Substitutions in a minibinder against prefoldin subunit 6

The target is probable prefoldin subunit 6, from Bilateria.

Target sequence: MAAEELQKQFQRELDAFKQCQKEVNMLTTMRQQLDGQLNENSIVKEELSLLKPSGEVYKMVGPILLRQDHTEAKENIEKRMSYIKNELKRIDDRIQTLETQQDEYRDKLTKLQQQFQAQQEKK

Starting minibinder: QDFNLDEDGFELVLYDPETNDARFMNKHPSRKPPKEDMPVRVVRDGRVYPAIFTPDGKLIFLQ

Folding the sequences together gives this model.
Amino acid sequence: MAAEELQKQFQRELDAFKQCQKEVNMLTTMRQQLDGQLNENSIVKEELSLLKPSGEVYKMVGPILLRQDHTEAKENIEKRMSYIKNELKRIDDRIQTLETQQDEYRDKLTKLQQQFQAQQEKK
Amino acid sequence: QDFNLDEDGFELVLYDPETNDARFMNKHPSRKPPKEDMPVRVVRDGRVYPAIFTPDGKLIFLQ
């Protein structure tokens, strides 16, 4: 393969590698945010479970406290947690796919570098 | 943004009528007790009860 064609192929594989890395970084940040939200919802769920039978739950909207049903409050938190867990699963699956692709690009870049070095040594 | 966490349940206040303790369930910085006595309106069973939410985490009904 001519040196010009090796250089073009190297640049294409490098660009693809960089794009994968960029997406993995973005998804990792999103995952961290969602994991924090899941933890916060888990704490709320635990607090609701520890509430005495005489305890009351209110939703505060400005200066107004609206009484909430215990069962509905807990169900809403569980629905939110389920949604977050599903999003985390989708993100984790996508990250794994991208990391596999990134490894493939890394191998290609290594081989292209070796081919370029071998070509230069024959001159 | 798919969530508005301030509106979807992180604005929940737990009230214990035996101690009058009232606290936010979420530890978010905007969920602290008020700095001064805060008049609030408690709505339950179709009725409105005036109360004071205090800096020491009490909900005191005025009726």
């Amino acid at each position: 393969m001519a040196a010009e064609e090796l250089q073009k192929q190297f640049q294409r594989e490098l660009d693809a590698f960089k794009q994968c890395q960029k997406e993995v970084n973005m998804l990792t940040t999103m995952r961290q945010q969602l994991d924090g939200q899941l933890n916060e919802n888990s704490i709320v769920k635990e607090e609701l479970s520890l509430l005495k039978p005489s305890g009351e739950v209110y939703k505060m909207v400005g200066p107004i406290l609206l009484r909430q049903d215990h069962t509905e409050a807990k169900e809403n938190i569980e629905k939110r947690m389920s949604y977050i867990k599903n999003e985390l699963k989708r993100i984790d699956d996508r990250i794994q796919t991208l990391e596999t692709q990134q490894d493939e690009y890394r191998d290609k870049l290594t081989k292209l570098q070796q081919q370029f070095q071998a070509q230069q040594e024959k001159k | 943004q798919d969530f508005n966490l301030d509106e979807d349940g992180f604005e929940l206040v737990l009230y214990d009528p035996e101690t009058n303790d009232a606290r936010f369930m979420n530890k978010h910085p905007s969920r602290k007790p008020p700095k001064e006595d805060m008049p609030v309106r408690v709505v339950r069973d179709g009725r409105v009860y005036p109360a004071i939410f205090t800096p020491d985490g009490k909900l005191i009904f005025l009726q």

Every structure and effect described here is a prediction, and none rests on a binding measurement.

The first mutant carries F10D, R23H, V40K and L59V. In the starting binder, F10 grazes target N41 and R80, R23 forms a salt bridge with target E47, and V40 and L59 rest on target P63 and L65, respectively. It ranks worse than the start. D10 pairs with target K59 and K40 hydrogen-bonds to the backbone of target G62, but H23 and V59 lose contact, which may outweigh those gains.

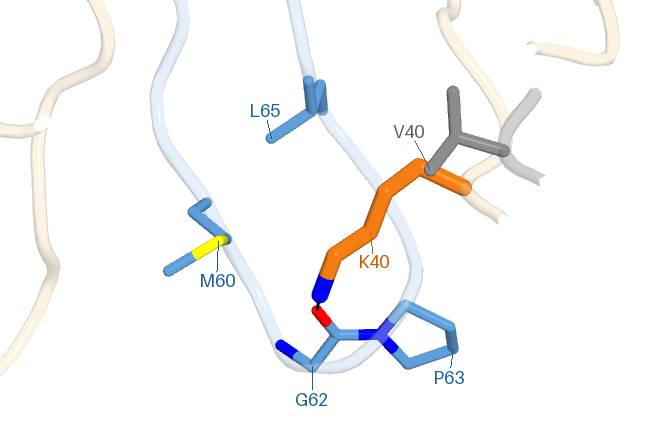
V40K beside target M60, G62, P63 and L65, with the old side chain gray, the new one orange and target residues blue. In every panel, a dashed line is a polar contact in that particular model; some don't hold up in repeat predictions, and the text doesn't count them.

Next come D2P, M25K, R41I and P50T. Binder M25 lies against target V44, E47 and L48, R41 makes backbone hydrogen bonds with target P63 and L65, and D2 and P50 have no lasting contact. The set is predicted to be neutral. I41 keeps the backbone bonds, while K25 gives up target L48 but gains a possibly compensating salt bridge with E47.

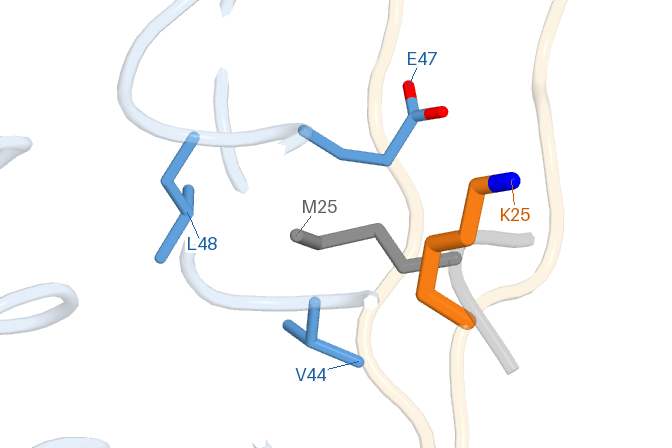
M25K with target V44, E47 and L48.

L12I, L14I, Y15L and V43F alter the binder's first and third strands. L12 touches target V57 and K59, L14 touches V57, Y15 lies on target E56 and Y58, and V43 on target L66. Y15 and V43 also pair with the target's backbone. This mutant ranks worse, and it cannot be placed reliably on the target. Strand pairing may depend on side-chain shape as well as hydrophobicity.

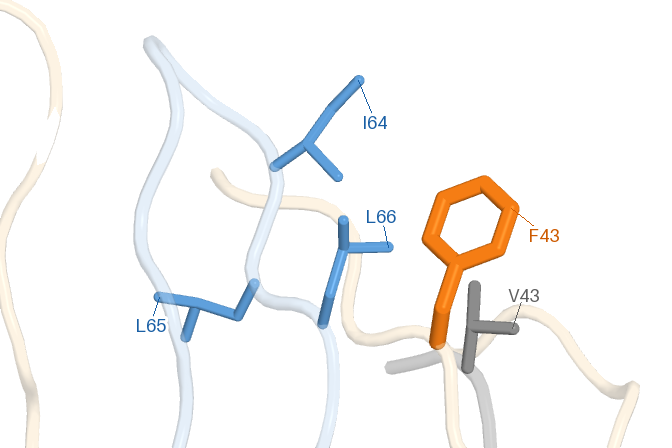
V43F near target I64, L65 and L66.

D2Y and R44Y replace a binder loop residue with no steady partner and an arginine that bridges to target E56 and leans on R67. The ranking is essentially unchanged. Y44 still leans on target R67, suggesting that the salt bridge is dispensable here.

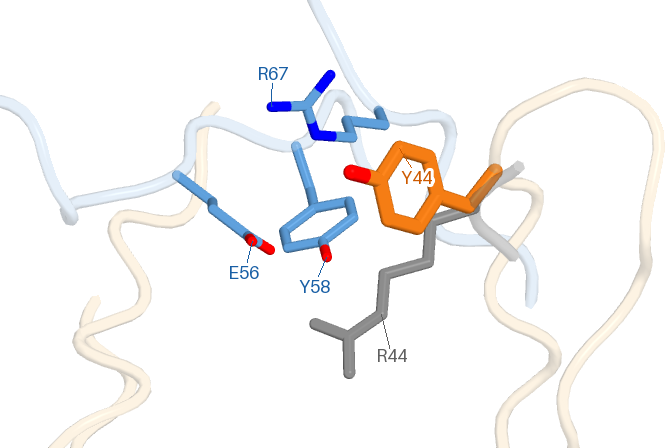
R44Y with target E56, Y58 and R67.

D2P and K27T change binder loop residues that make no lasting contact. The pair is predicted to be beneficial and is carried forward in the best design so far. T27 now meets target N41 and binder P29 reaches target E40, although M25 leaves target L48. Since P2 stays out of contact and also appeared in a neutral mutant, the compact threonine is the likelier contributor.

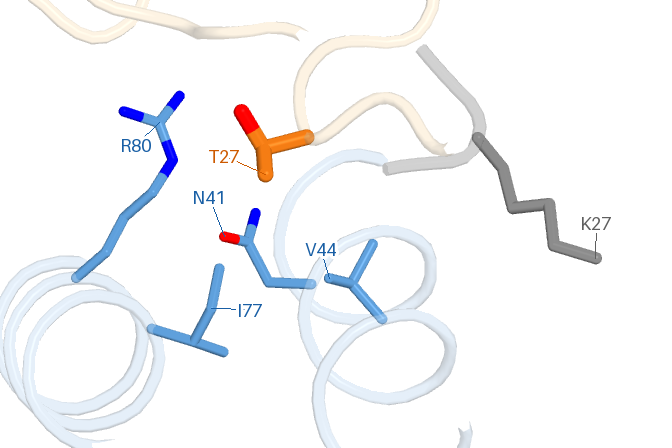
K27T, with the old binder laid onto the new pose, near target N41, V44, I77 and R80.

On this background, N26G and T27S shrink binder N26, which brushes target E40 and V44, and T27, which sits against target N41. The predicted effect is neutral. S27 makes a backbone hydrogen bond to target N41, which may keep the loop engaged with a smaller side chain.

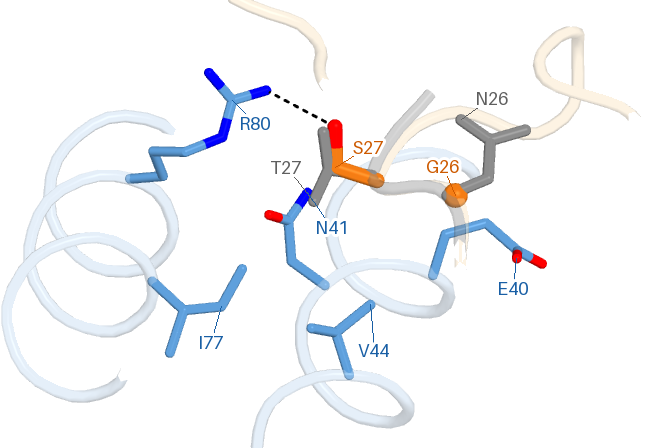
T27S and N26G among target E40, N41, V44, I77 and R80.

P17K and H28P affect binder loops, where P17 rests on target S54 and H28 hydrogen-bonds to target Q37. The mutant ranks far worse than the best design so far. K17 adds a backbone bond to target S54 and P28 meets target E40, but binder E18 loses its salt bridge to target K52 and T27 leaves target N41. Removing one proline and adding another may distort these loops.

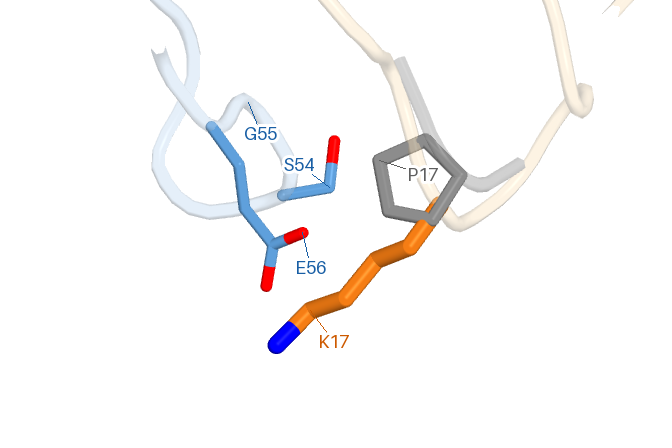
P17K beside target S54, G55 and E56.

F3L and P29V replace binder F3, which lies against target R80 and Y83, and P29, which touches target Q37 and E40. Together they are predicted to be deleterious. L3 shifts to target M30 and L34, and V29 only skims E40. The original rings probably fit these helical surfaces better.

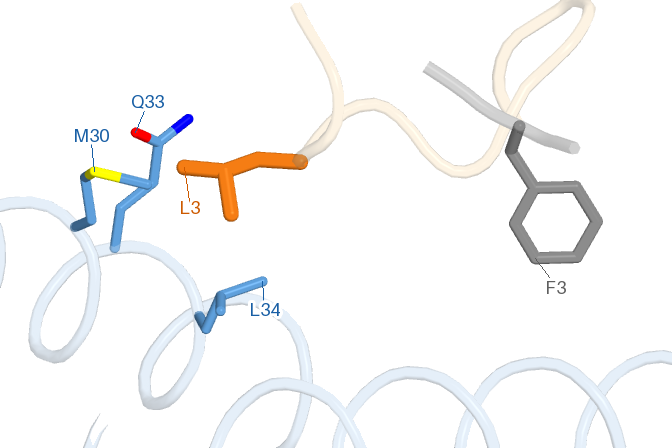
F3L, with the old binder laid onto the new pose, near target M30, Q33 and L34.

Another mutant combines F3Q, V13W, E18D and T27D. Binder F3 touches target R80 and Y83, V13 nestles against target M60 and L65, E18 pairs with target K52, and T27 meets target N41. It ranks far worse. D18 keeps its salt bridge, but Q3 and D27 disengage, and W13 loses target L65 while retaining its backbone bond to Y58. Tryptophan may be too bulky here, though the loop changes could matter as much.

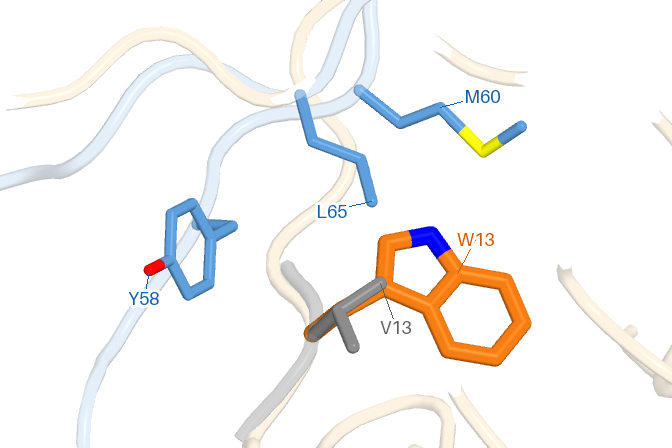
V13W with target Y58, M60 and L65.

L5D, F10Y, L12E and L59Y all change hydrophobic binder residues. L5 contacts target R80 and I84, F10 target K59 and I77, L12 target V57 and K59, and L59 target L65. The combination is predicted to be strongly deleterious, and no trustworthy bound arrangement emerges. One plausible cause is the cost of burying carboxylates where leucines sat.

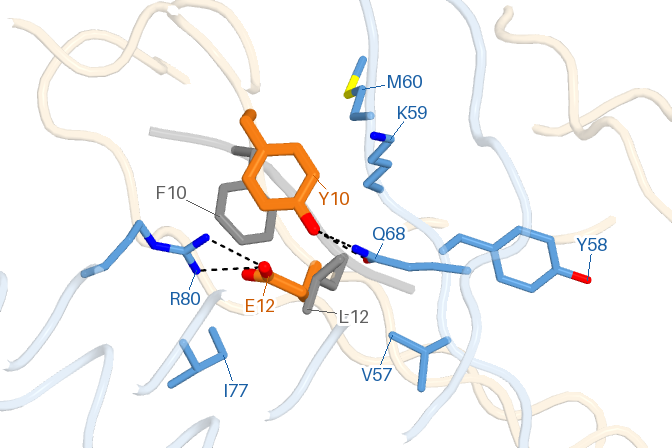
L12E and F10Y near target V57, Y58, K59, M60, I77 and R80.

Then come E11Q, L12K, Y15E and H28M. Binder E11 and Y15 pair with the backbones of target M60 and E56, Y15 also covers target Y58, L12 lies on target V57 and K59, and H28 bonds to target Q37. The result ranks far worse, with the binder's position left uncertain. Charges at 12 and 15 may be to blame, since the earlier geometry would put lysine by target K59 and glutamate by target E56.

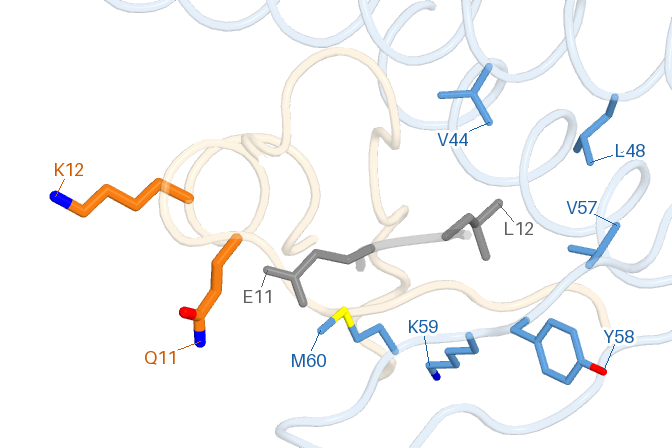
L12K and E11Q, laid onto the earlier design's pose, near target V44, L48, V57, Y58, K59 and M60.

F3Y, G9Y, V42A and R44M span the binder's opening loop and third strand. F3 rests on target R80 and Y83, G9 grazes R80, V42 sits on target Y58 and L65, and R44 engages target E56, Y58 and R67. This set is predicted to be deleterious. Y3 gains a hydrogen bond to target R80, but M44 loses the arginine's polar bonds and A42 hardly reaches its neighbors. Losing the salt bridge was tolerated in R44Y, so thinner packing at 42 is a reasonable suspect.

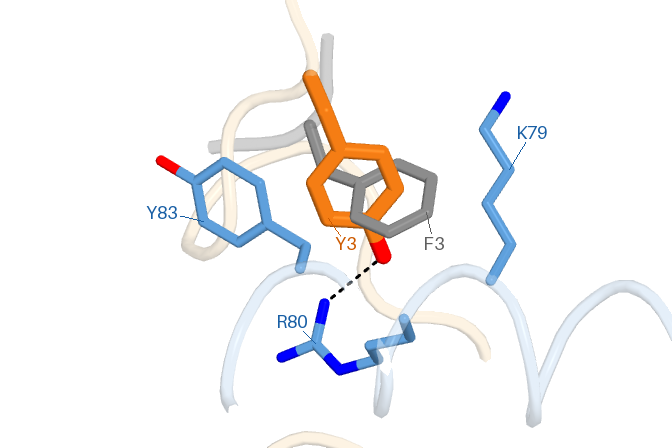
F3Y beside target K79, R80 and Y83.

E11A, N26P, H28S and F53Y follow. Binder E11 pairs with the backbone of target M60, F53 rests on that methionine, N26 brushes target E40 and V44, and H28 bonds to target Q37. The mutant ranks better, and all four substitutions join the best design so far. A11 and Y53 preserve their contacts, P26 and S28 touch only lightly, and binder L12 now reaches target L48. These contacts explain little; proline might steady the local backbone, but no substitution is isolated.

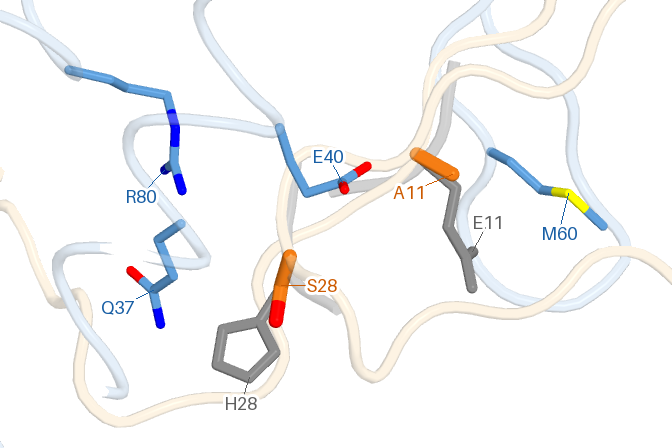
E11A and H28S with target Q37, E40, M60 and R80.

The next mutant has V13A, L14M, D16L and L59F. Binder V13 contacts target M60 and L65, L14 target E47 and V57, and L59 target L65, while D16 forms a salt bridge with target K52. It ranks far worse. M14 and F59 find additional partners, but A13 retains only its backbone bond, L16 cannot form the bridge, and binder Y15 slips off target Y58. Extra packing nearby apparently cannot replace these first-strand contacts.

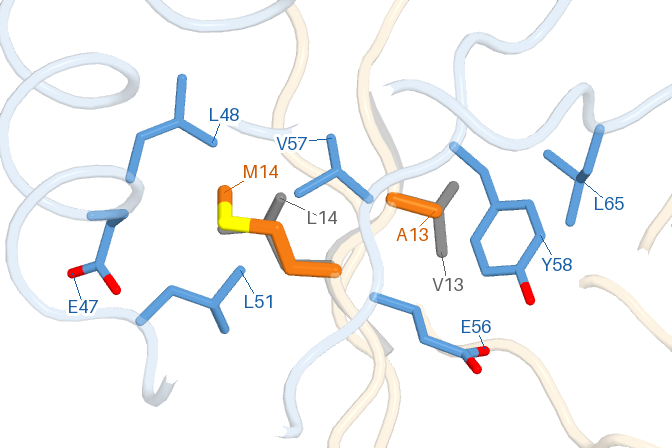
V13A and L14M among target E47, L48, L51, V57, Y58 and L65.

T27E and M38W change binder T27, whose backbone bonds to target N41, and M38, which lies on target M60 and P63. The predicted effect is deleterious. E27 keeps the bond, whereas W38 makes only glancing contact. A rigid indole may fit less well than flexible methionine, and an acid near target E40 could also cost something.

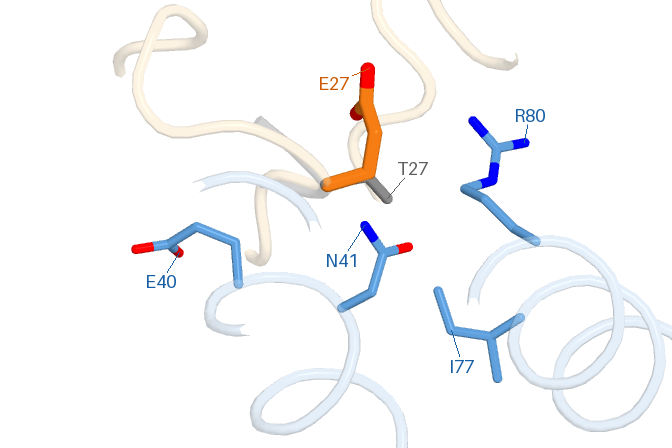
T27E near target E40, N41, I77 and R80.

L5Q and Y53R replace binder L5, now against target L34, Q37, Y83 and I84, and Y53, which touches target M60. This mutant ranks about level with the best design so far. Q5 keeps only target Y83 and R53 scarcely reaches M60, so the lost packing seems to matter little.

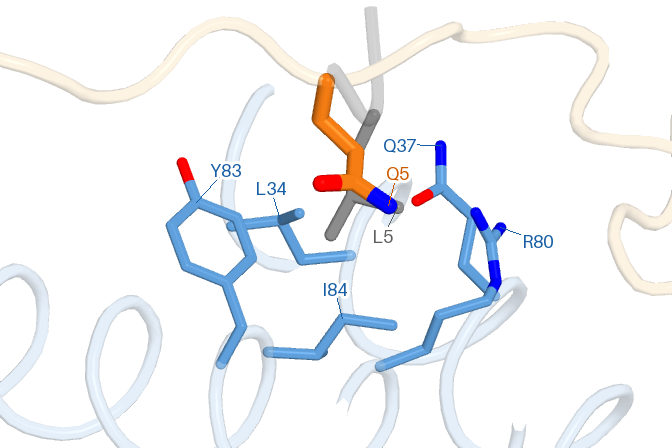
L5Q with target L34, Q37, R80, Y83 and I84.

F10D, P33L, R41K and Y53L are tried together. Binder F10 lies on target K59 and R80, P33 has no steady partner, R41 pairs with the backbone of target P63 and L65, and Y53 touches target M60. The mutant ranks worse. K41 and L53 hold their contacts, but D10 merely grazes target M60. Both mutants containing F10D fare poorly, hinting that the aromatic ring is useful.

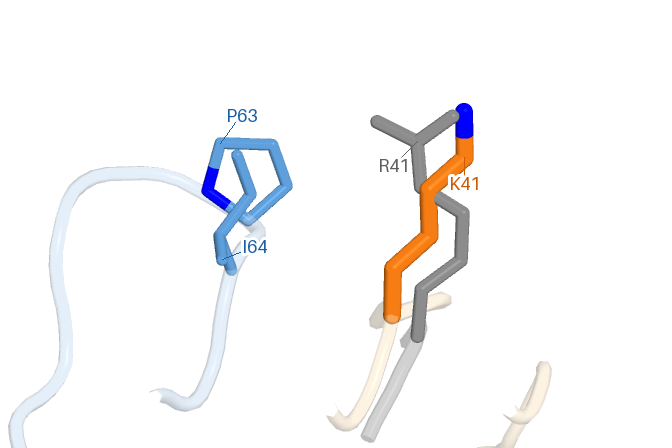
R41K beside target P63 and I64.

M25V, S28P, K35S and R41K form another set. Binder M25 spans target I43, V44 and E47, S28 skims target Q37 and E40, K35 makes no lasting contact, and R41 bonds to the target's backbone. The set is predicted to be strongly deleterious. K41 adds contact with target I64, but V25 reaches only target V44, P28 disengages, and binder L5, F10 and L12 each lose some packing. Valine may be too short, and proline at 28, again part of a large drop, may misdirect the loop.

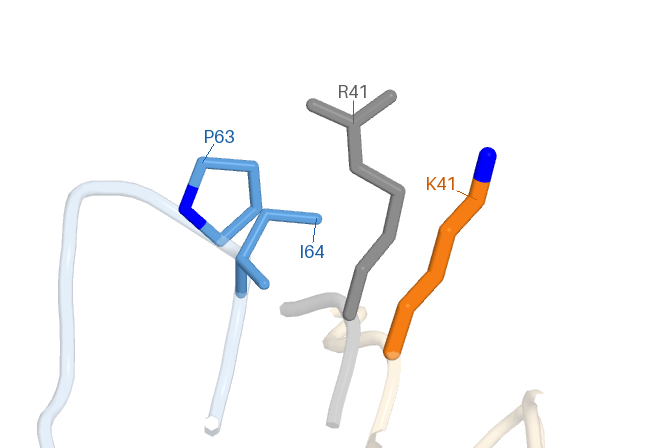
R41K in this mutant, with target P63 and I64.

The best design overall carries D2P, E11A, N26P, K27T, H28S and F53Y. It ranks far better than the start, and its interface is predicted with confidence.

Its sequence: QPFNLDEDGFALVLYDPETNDARFMPTSPSRKPPKEDMPVRVVRDGRVYPAIYTPDGKLIFLQ

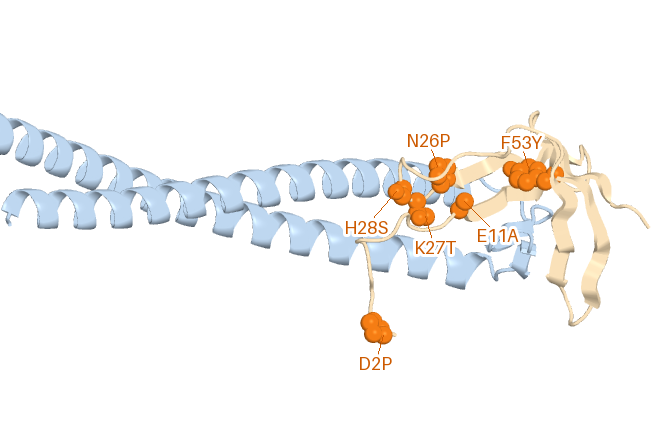
The whole final complex, with the target pale blue, the binder pale orange and side chains that differ from the start as orange spheres.

The predictions favor a binder that pairs backbone to backbone with the target's strands: binder positions 11, 13 and 15 with target M60, Y58 and E56, and positions 41 and 43 with target P63, L65 and R67. Side chains at 11 and 41 can vary, as alanine and isoleucine show. Around that pairing, they favor medium-sized hydrophobic residues at binder 12, 13, 14, 42, 43 and 59, tyrosine at 15 and methionine at 38, covering target V57, Y58, M60, L65 and L66. An acid at binder 16 complements target K52, and arginine at 23 complements target E47.

Toward the target's helices, the favored binder has aromatic rings at 3 and 10, a long side chain at 25, threonine or serine at 27 and proline at 29. Positions 2, 44 and 53 look more forgiving. Because substitutions came in groups, the cautions are inferences: the predictions disfavor charge at binder 12 or 15, a much larger or smaller residue at 13, alanine at 42, acids at 10 or 27, tryptophan at 38 and proline at 28.